A binder for this site on bacterial UDP-N-acetylglucosamine kinase faces a mixed surface. Its strands, helices and loops present hydrophobic side chains among polar and charged ones, and covering the first kind risks stripping water from the others. No binding was measured here; the structures and outcomes alike are computed predictions.

The target sequence is: MNPPPVARPQVAVLAGINGAGKTTASQHLLREALRVPSFTNADAIARGLNALDVESVAVKAGRVMLDHLHELAAARQSFAFETTLSGRAYAPWLRQLVRDGYAVHLLYYWLESADVAISRVAERVRAGGHHLPDDTVRRRYARSVRNFLELYRPVVTTWQVYDNTHGARRLIAFNNGYFDTVLDHDLWDRFHRSANDGGTIHSAGE

The starting design, an 82-residue minibinder, is: MTRREFAEAILRFFLEDLARVMGISFEELEAFVERAQAEAATGDPDARVQRKRFGDWILTAIFVPDPALGFVPKLPLVREPR

In silico complex, binder last:
Amino acid sequence: MNPPPVARPQVAVLAGINGAGKTTASQHLLREALRVPSFTNADAIARGLNALDVESVAVKAGRVMLDHLHELAAARQSFAFETTLSGRAYAPWLRQLVRDGYAVHLLYYWLESADVAISRVAERVRAGGHHLPDDTVRRRYARSVRNFLELYRPVVTTWQVYDNTHGARRLIAFNNGYFDTVLDHDLWDRFHRSANDGGTIHSAGE
Amino acid sequence: MTRREFAEAILRFFLEDLARVMGISFEELEAFVERAQAEAATGDPDARVQRKRFGDWILTAIFVPDPALGFVPKLPLVREPR
């Protein structure tokens, strides 16, 4: 008799710029998936990756998290992690996970403007978080959206985009493994525009 | 089975937000998906794609075979006001 088939291992990637609501969402998802013990002790390191996009100063903390994720993947365990997606490094690894039989789900938490993101970072600094300069937040905000659209969407199994600007998350577009569905066309247009440095003033001498 | 439970938690997480967009209760949406999945699991090929209108929305449940989970729903949603 053949053994029963085994379910695909799962990865949930909770993504978005600092302050976009990834941590609240990951706690909700964790409560729904309480049977995944491999979540333990990765949370602080996973959140550290949001602040550690720059290469050399932050590489050690990011490397520890990556080593742990690689161990979980080698063991074919299901897991979740948080990332800003402002870096490009996860894309080839997630692609390989899908090729190796993982279902990879990308849940993207978006804020409608960089100014909202700056405000959310300021709130976290008041609560004891590390400060980021405003122009760093603006660059990472635009880069994260661009990387989501151009680099990460093509490699994951499913994706969802949430607008979390107004206190309750709102699903605006998704792909559940078939084709893209847009639920709010105005917000989806704004999402696409936020990938561009549309605040650059070309008429000012450029 | 933690993989199955994780996959189900991801689906429930998604359905909560989808129902909110549609303006219906999570329970109403879940009942449709569960009934449709049970019908697809009978092996009837006509049950692999099931549509239902919820107000201004048309939800299409497309059930893709999965060796371990039976059938996995894909849930395209289209706004089509009456």
């Amino acid at each position: 008799m053949n053994p029963p088939p085994v379910a695909r291992p799962q990865v949930a990637v909770l993504a978005g710029i600092n302050g976009a609501g990834k941590t609240t969402a990951s706690q909700h998802l964790l409560r729904e998936a309480l049977r995944v013990p491999s979540f333990t002790n990765a949370d602080a390191i996973a959140r550290g990756l949001n602040a550690l996009d720059v290469e050399s100063v932050a590489v050690k903390a990011g490397r520890v998290m990556l080593d742990h994720l690689h161990e979980l993947a080698a063991a074919r365990q299901s897991f979740a992690f948080e990332t800003t997606l402002s870096g490009r490094a996860y894309a080839p690894w997630l692609r390989q996970l899908v090729r190796d039989g993982y279902a990879v789900h990308l849940l993207y938490y978006w804020l409608e403007s960089a100014d909202v993101a700056i405000s959310r970072v300021a709130e976290r600094v008041r609560a004891g978080g590390h400060h980021l300069p405003d122009d760093t937040v603006r660059r990472r905000y635009a880069r994260s959206v661009r990387n989501f659209l151009e680099l990460y969407r093509p490699v994951v199994t499913t994706w969802q985009v949430y607008d979390n600007t107004h206190g309750a998350r709102r699903l605006i577009a998704f792909n559940n493994g078939y084709f893209d569905t847009v639920l709010d066309h105005d917000l989806w247009d704004r999402f696409h525009r936020s990938a561009n440095d549309g605040g650059t003033i070309h008429s000012a001498g450029e | 089975m933690t993989r199955r439970e994780f996959a189900e938690a991801i689906l429930r997480f998604f359905l909560e937000d989808l129902a909110r967009v549609m303006g219906i209760s999570f329970e109403e949406l879940e009942a449709f998906v569960e009934r449709a999945q049970a019908e697809a699991a009978t092996g009837d090929p006509d049950a692999r794609v099931q549509r239902k209108r919820f107000g201004d929305w048309i939800l299409t449940a497309i059930f893709v075979p999965d060796p371990a989970l039976g059938f996995v729903p894909k849930l395209p949603l289209v706004r089509e006001p009456r």

Each trial mutates the running best, initially this design.

The call for the first trial, F6M/F14W, is that predicted binding is sharply down. In the binder's first helix, Phe6 originally rests against target Gln10, Ala12, Ser78 and Phe79, and Phe14 against target Gln160, Leu171 and Phe174. Methionine removes a ring and tryptophan enlarges one, but the variant cannot be placed reliably, and neither mutation can be singled out.

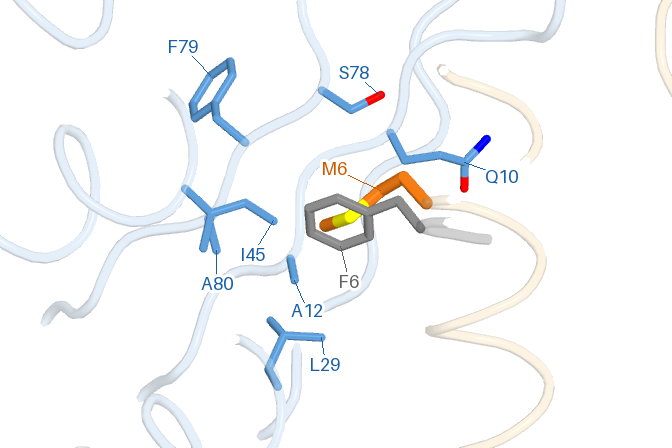
F6M near target Gln10, Ala12, Ser78 and Phe79, with the old side chain gray, the new one orange and target residues blue. In every panel, a dashed line is a polar contact in that particular model; some don't hold up in repeat predictions, and the text doesn't count them.

Next is I10E; relative to the running best, modelled binding deteriorates greatly. Binder Ile10, in the same helix, lies against His105 on a target strand. The variant has no dependable placement, plausibly because burying a carboxylate in place of a hydrocarbon is costly.

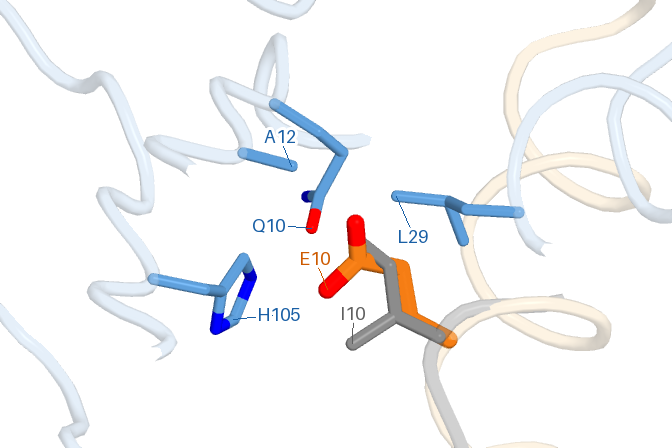
I10E laid onto the earlier design's pose, near target Gln10, Leu29 and His105.

Put simply, F14I/K74Y is predicted to make the binder stick far less tightly. Besides removing the Phe14 ring, it replaces Lys74 of the binder's third strand, which hydrogen-bonds to the backbone of target Asn176 and lies along that loop through Tyr178. No trustworthy complex emerges, and either change could be responsible.

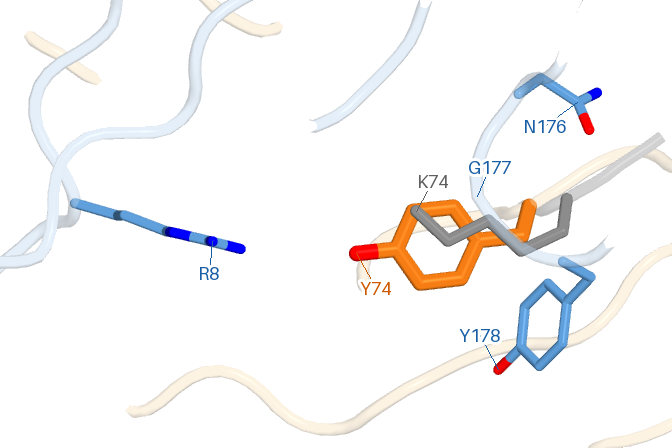
K74Y beside target Asn176, Gly177 and Tyr178.

The F6Y variant is predicted to lose affinity. Binder Tyr6 keeps target Gln10 and Ser78, reaches Leu34 and Val36, and hydrogen-bonds to the Phe79 backbone, but no longer nestles against Ala12 or Phe79. Binder Phe13 also loses target His28. The added hydroxyl seems to displace the ring, at a cost the new bond does not repay.

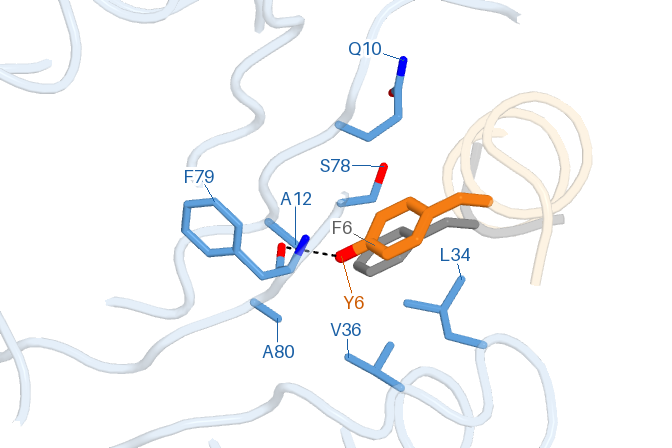
F6Y among target Gln10, Ala12, Leu34, Val36 and Phe79.

P73Q, in the binder's third strand, is expected to leave affinity about intact. Pro73 makes a backbone hydrogen bond to target Asn176, whereas glutamine finds no lasting partner. Binder Leu69 gains target Arg8, while binder Lys74 and Leu77 lose their packing against target Asn176 and Leu183, respectively. These shifts may offset one another, and the mutation is not kept.

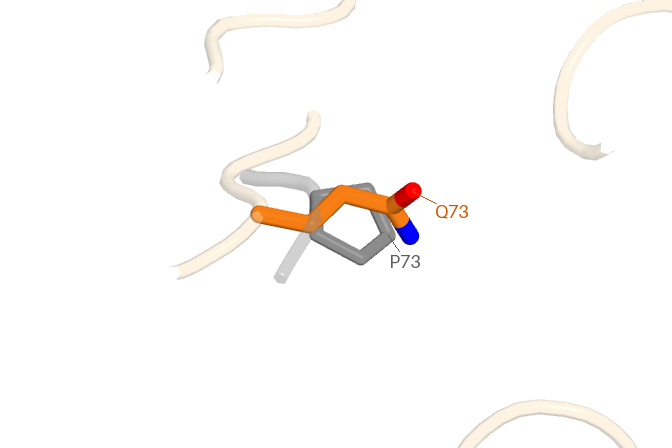
P73Q, with the old binder laid onto the new pose and no target residue close enough to draw.

F14I/E16I yields a binder predicted to grip much less firmly. Replacing Glu16 in the first helix removes a negative charge near target Glu32, which might seem helpful, yet the variant finds no convincing position. Both trials containing F14I fare badly, casting suspicion on it without isolating it.

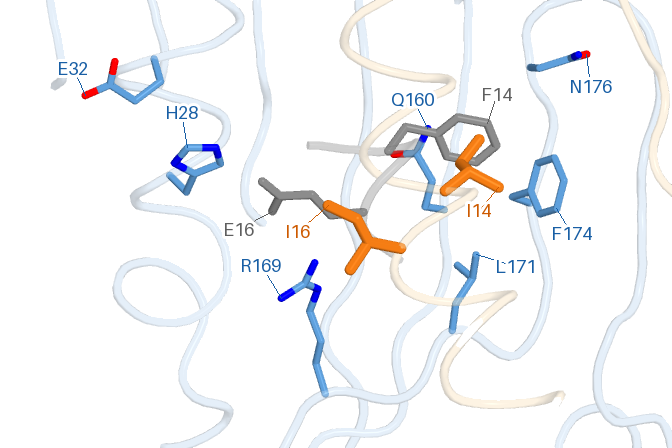
F14I/E16I with target Glu32, Gln160, Leu171 and Phe174.

For V21I, the call is that computed binding is steeply down. Val21, in the binder's first helix, touches target Leu183. Isoleucine adds only a methylene group, so space may be tight, but there is no reliable complex to explain so large an effect.

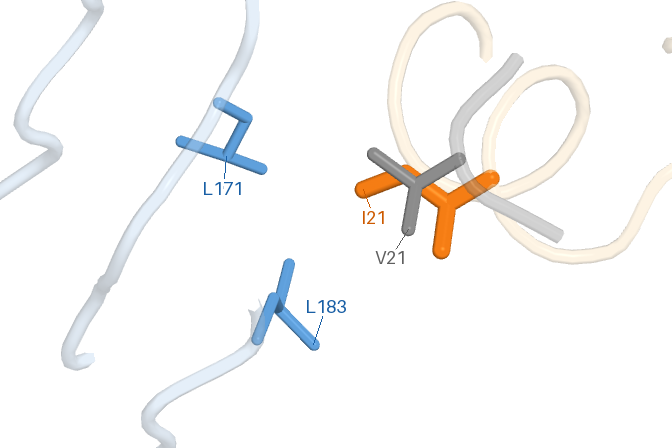
V21I near target Leu171 and Leu183.

Next is F14L; relative to the running best, predicted binding improves. Binder Leu14 retains target Gln160 and Phe174 and exchanges Leu171 for Asn176. Binder Phe13 gains target Tyr162, although binder Ala7 and Pro76 let go of target Gln10 and Phe179, respectively. A smaller, still hydrophobic side chain may let the helix settle better against the target's strands. F14L is carried forward.

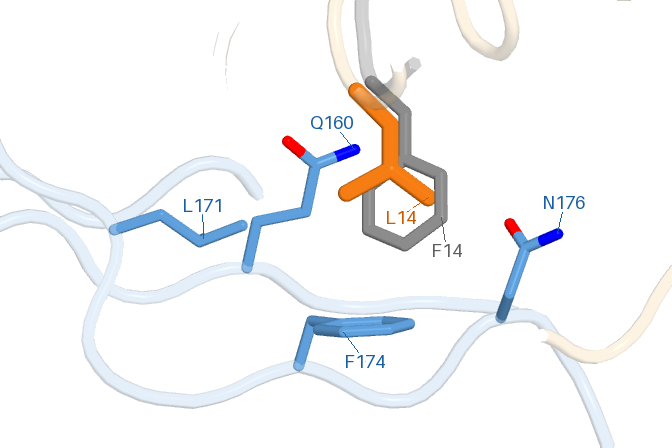
F14L among target Gln160, Leu171, Phe174 and Asn176.

Put simply, L14S makes the modelled binder stick far less tightly. Small, polar serine replaces the leucine lying against target Gln160, Phe174 and Asn176, and the binder's placement becomes uncertain. This suggests that the position needs nonpolar bulk, and that shrinking it helps only so far.

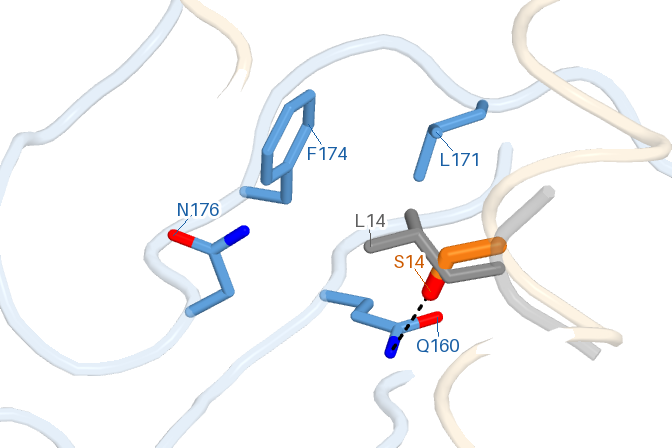
L14S with target Gln160, Phe174 and Asn176.

The F6V/P67V variant is predicted to lose a great deal of affinity. Binder Phe6 spans target Gln10, Val11, Ala12, Ser78 and Phe79, whereas valine reaches only Gln10. In a binder loop, position 67 moves from target Pro5 to Arg8, and binder Arg3 and Ala68 lose interactions with target Ala7. Despite gains along the binder's third strand, the emptied ring site is a likely cause, though the mutations are not separated.

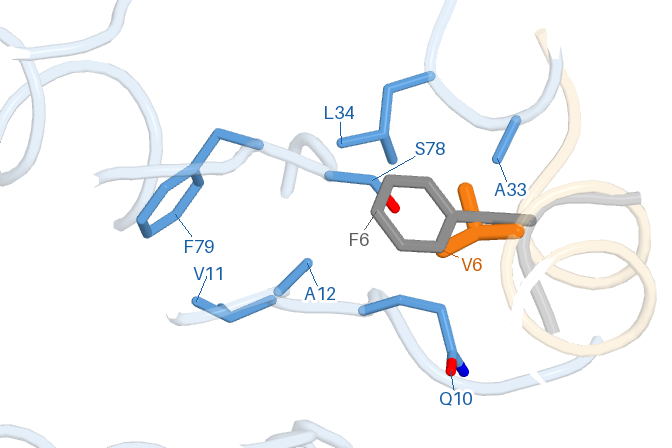
F6V near target Gln10, Val11, Ala12, Ser78 and Phe79.

A9E/V21A, in the first helix, is expected to lower affinity markedly. Binder Ala9 has no consistent contact in the running best; glutamate brings a charge against nonpolar target Ala33 and Leu34. Binder Ala21 only grazes target Leu183, which valine covered, and binder Phe13 loses target His28. Misplaced charge, lost packing or both could account for the result.

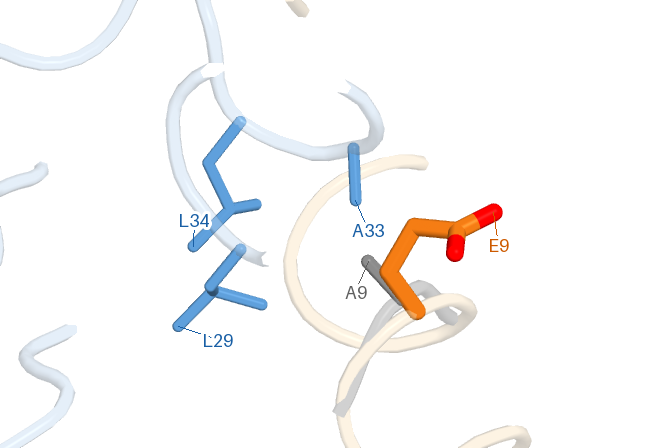
A9E beside target Leu29, Ala33 and Leu34.

L14Y/D17Q yields a binder computed to grip far less firmly. Asp17, in the first helix, forms a salt bridge with target Arg169 and contacts Tyr162 and Leu171. Neutral glutamine cannot preserve that charge pair, while tyrosine returns a large ring to binder position 14. No credible complex forms, and the two effects cannot be told apart.

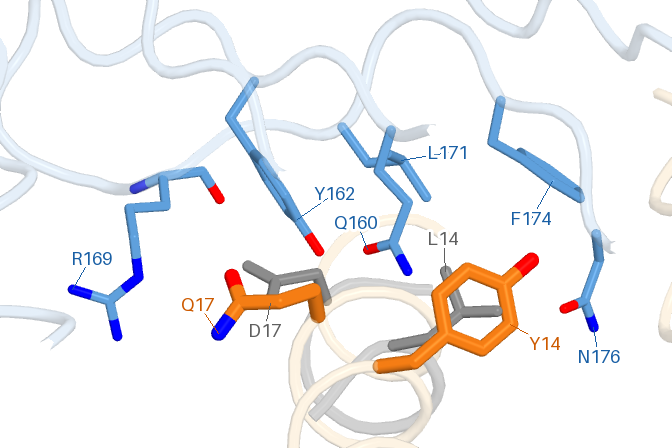
L14Y/D17Q with target Gln160, Tyr162, Arg169 and Phe174.

The call for R3N/A47L is that predicted binding is up. Arg3, early in the binder's first helix, hydrogen-bonds to the backbones of target Ala7 and Arg76 but sits near the latter's positive charge. Asparagine keeps the Ala7 bond and the packing along target Ala7 to Pro9, and bonds to Ser78 in place of Arg76. Binder Ala7 and Pro76 regain target Gln10 and Phe179. Relief of repulsion is a reasonable explanation, although binder loop position 47, without a stable target contact before or after, could contribute indirectly. Both mutations are kept.

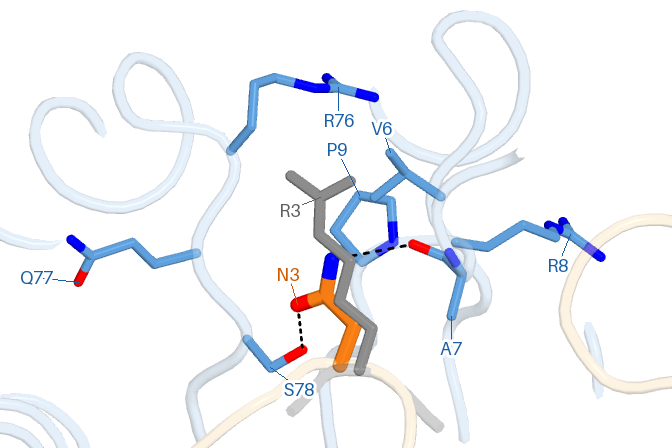
R3N near target Ala7, Arg8, Pro9, Arg76 and Ser78.

Next is F32W/P76S; relative to the running best, modelled binding improves. Position 32, in the binder's second helix, makes no persistent target contact with either ring. In the third strand, Ser76 gives up proline's contact with target Phe179 and only brushes Phe174 and Thr181, while binder Leu75 gains a backbone hydrogen bond to target Asn176. Removing proline may free the strand to make that bond, or tryptophan may act through the binder's fold. Both are carried forward.

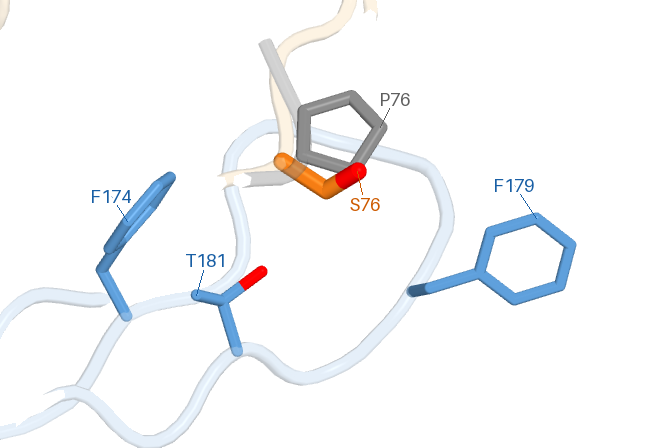
P76S beside target Phe174, Phe179 and Thr181.

Put simply, A9V/D17M is predicted to make the binder stick much less tightly. Binder position 9 shifts from target Leu34, which alanine now touches, to Ala33. Binder Met17 lies against target Tyr162, Arg169 and Leu171, but lacks aspartate's hydrogen bond to Tyr162 and salt bridge to Arg169. Binder Leu14 also loses target Gln160. Packing apparently cannot replace those polar bonds, though valine may share the blame.

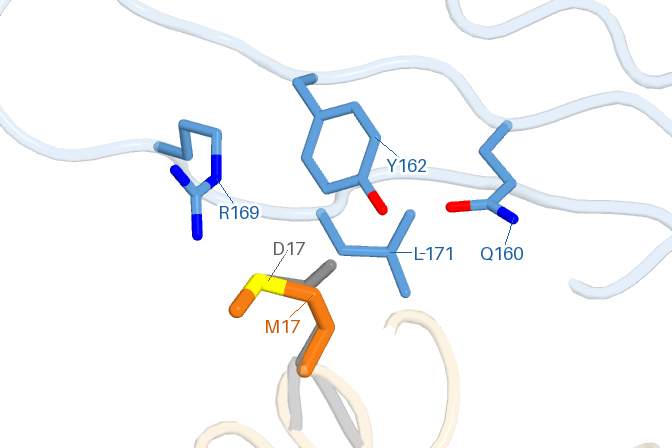
D17M with target Gln160, Tyr162, Arg169 and Leu171.

The best design overall carries R3N/F14L/F32W/A47L/P76S and is predicted to bind far better than the start, through a confidently modelled interface. Its sequence is: MTNREFAEAILRFLLEDLARVMGISFEELEAWVERAQAEAATGDPDLRVQRKRFGDWILTAIFVPDPALGFVPKLSLVREPR

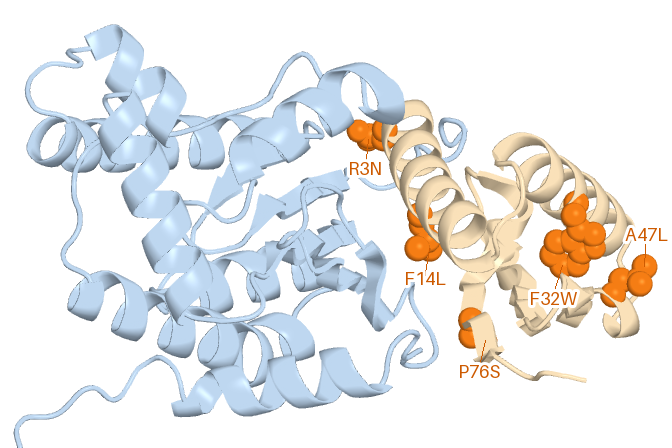
The whole final complex, with the target pale blue, the binder pale orange and side chains that differ from the start as orange spheres.

For this target, the predictions favor an interface carried by the binder's first helix. Its hydrophobic face does best with phenylalanine at 6 against target Ala12 and Phe79, isoleucine at 10 against His105, leucine at 14 against Phe174, and valine at 21 against Leu183. Paired mutations suggest, less certainly, a neutral hydrogen-bonding residue at binder position 3, alanine at 9, and aspartate at 17 to meet target Arg169 and Tyr162. The binder's third strand adds backbone bonding to target Asn176.

The predictions disfavor a ring hydroxyl at binder position 6, a negative charge at 10, a small polar residue at 14 and extra bulk at 21. Shrinking positions 6 or 21, enlarging 9, neutralizing 17, or putting isoleucine, tyrosine or tryptophan at 14 also looks risky, although each appears only alongside another mutation.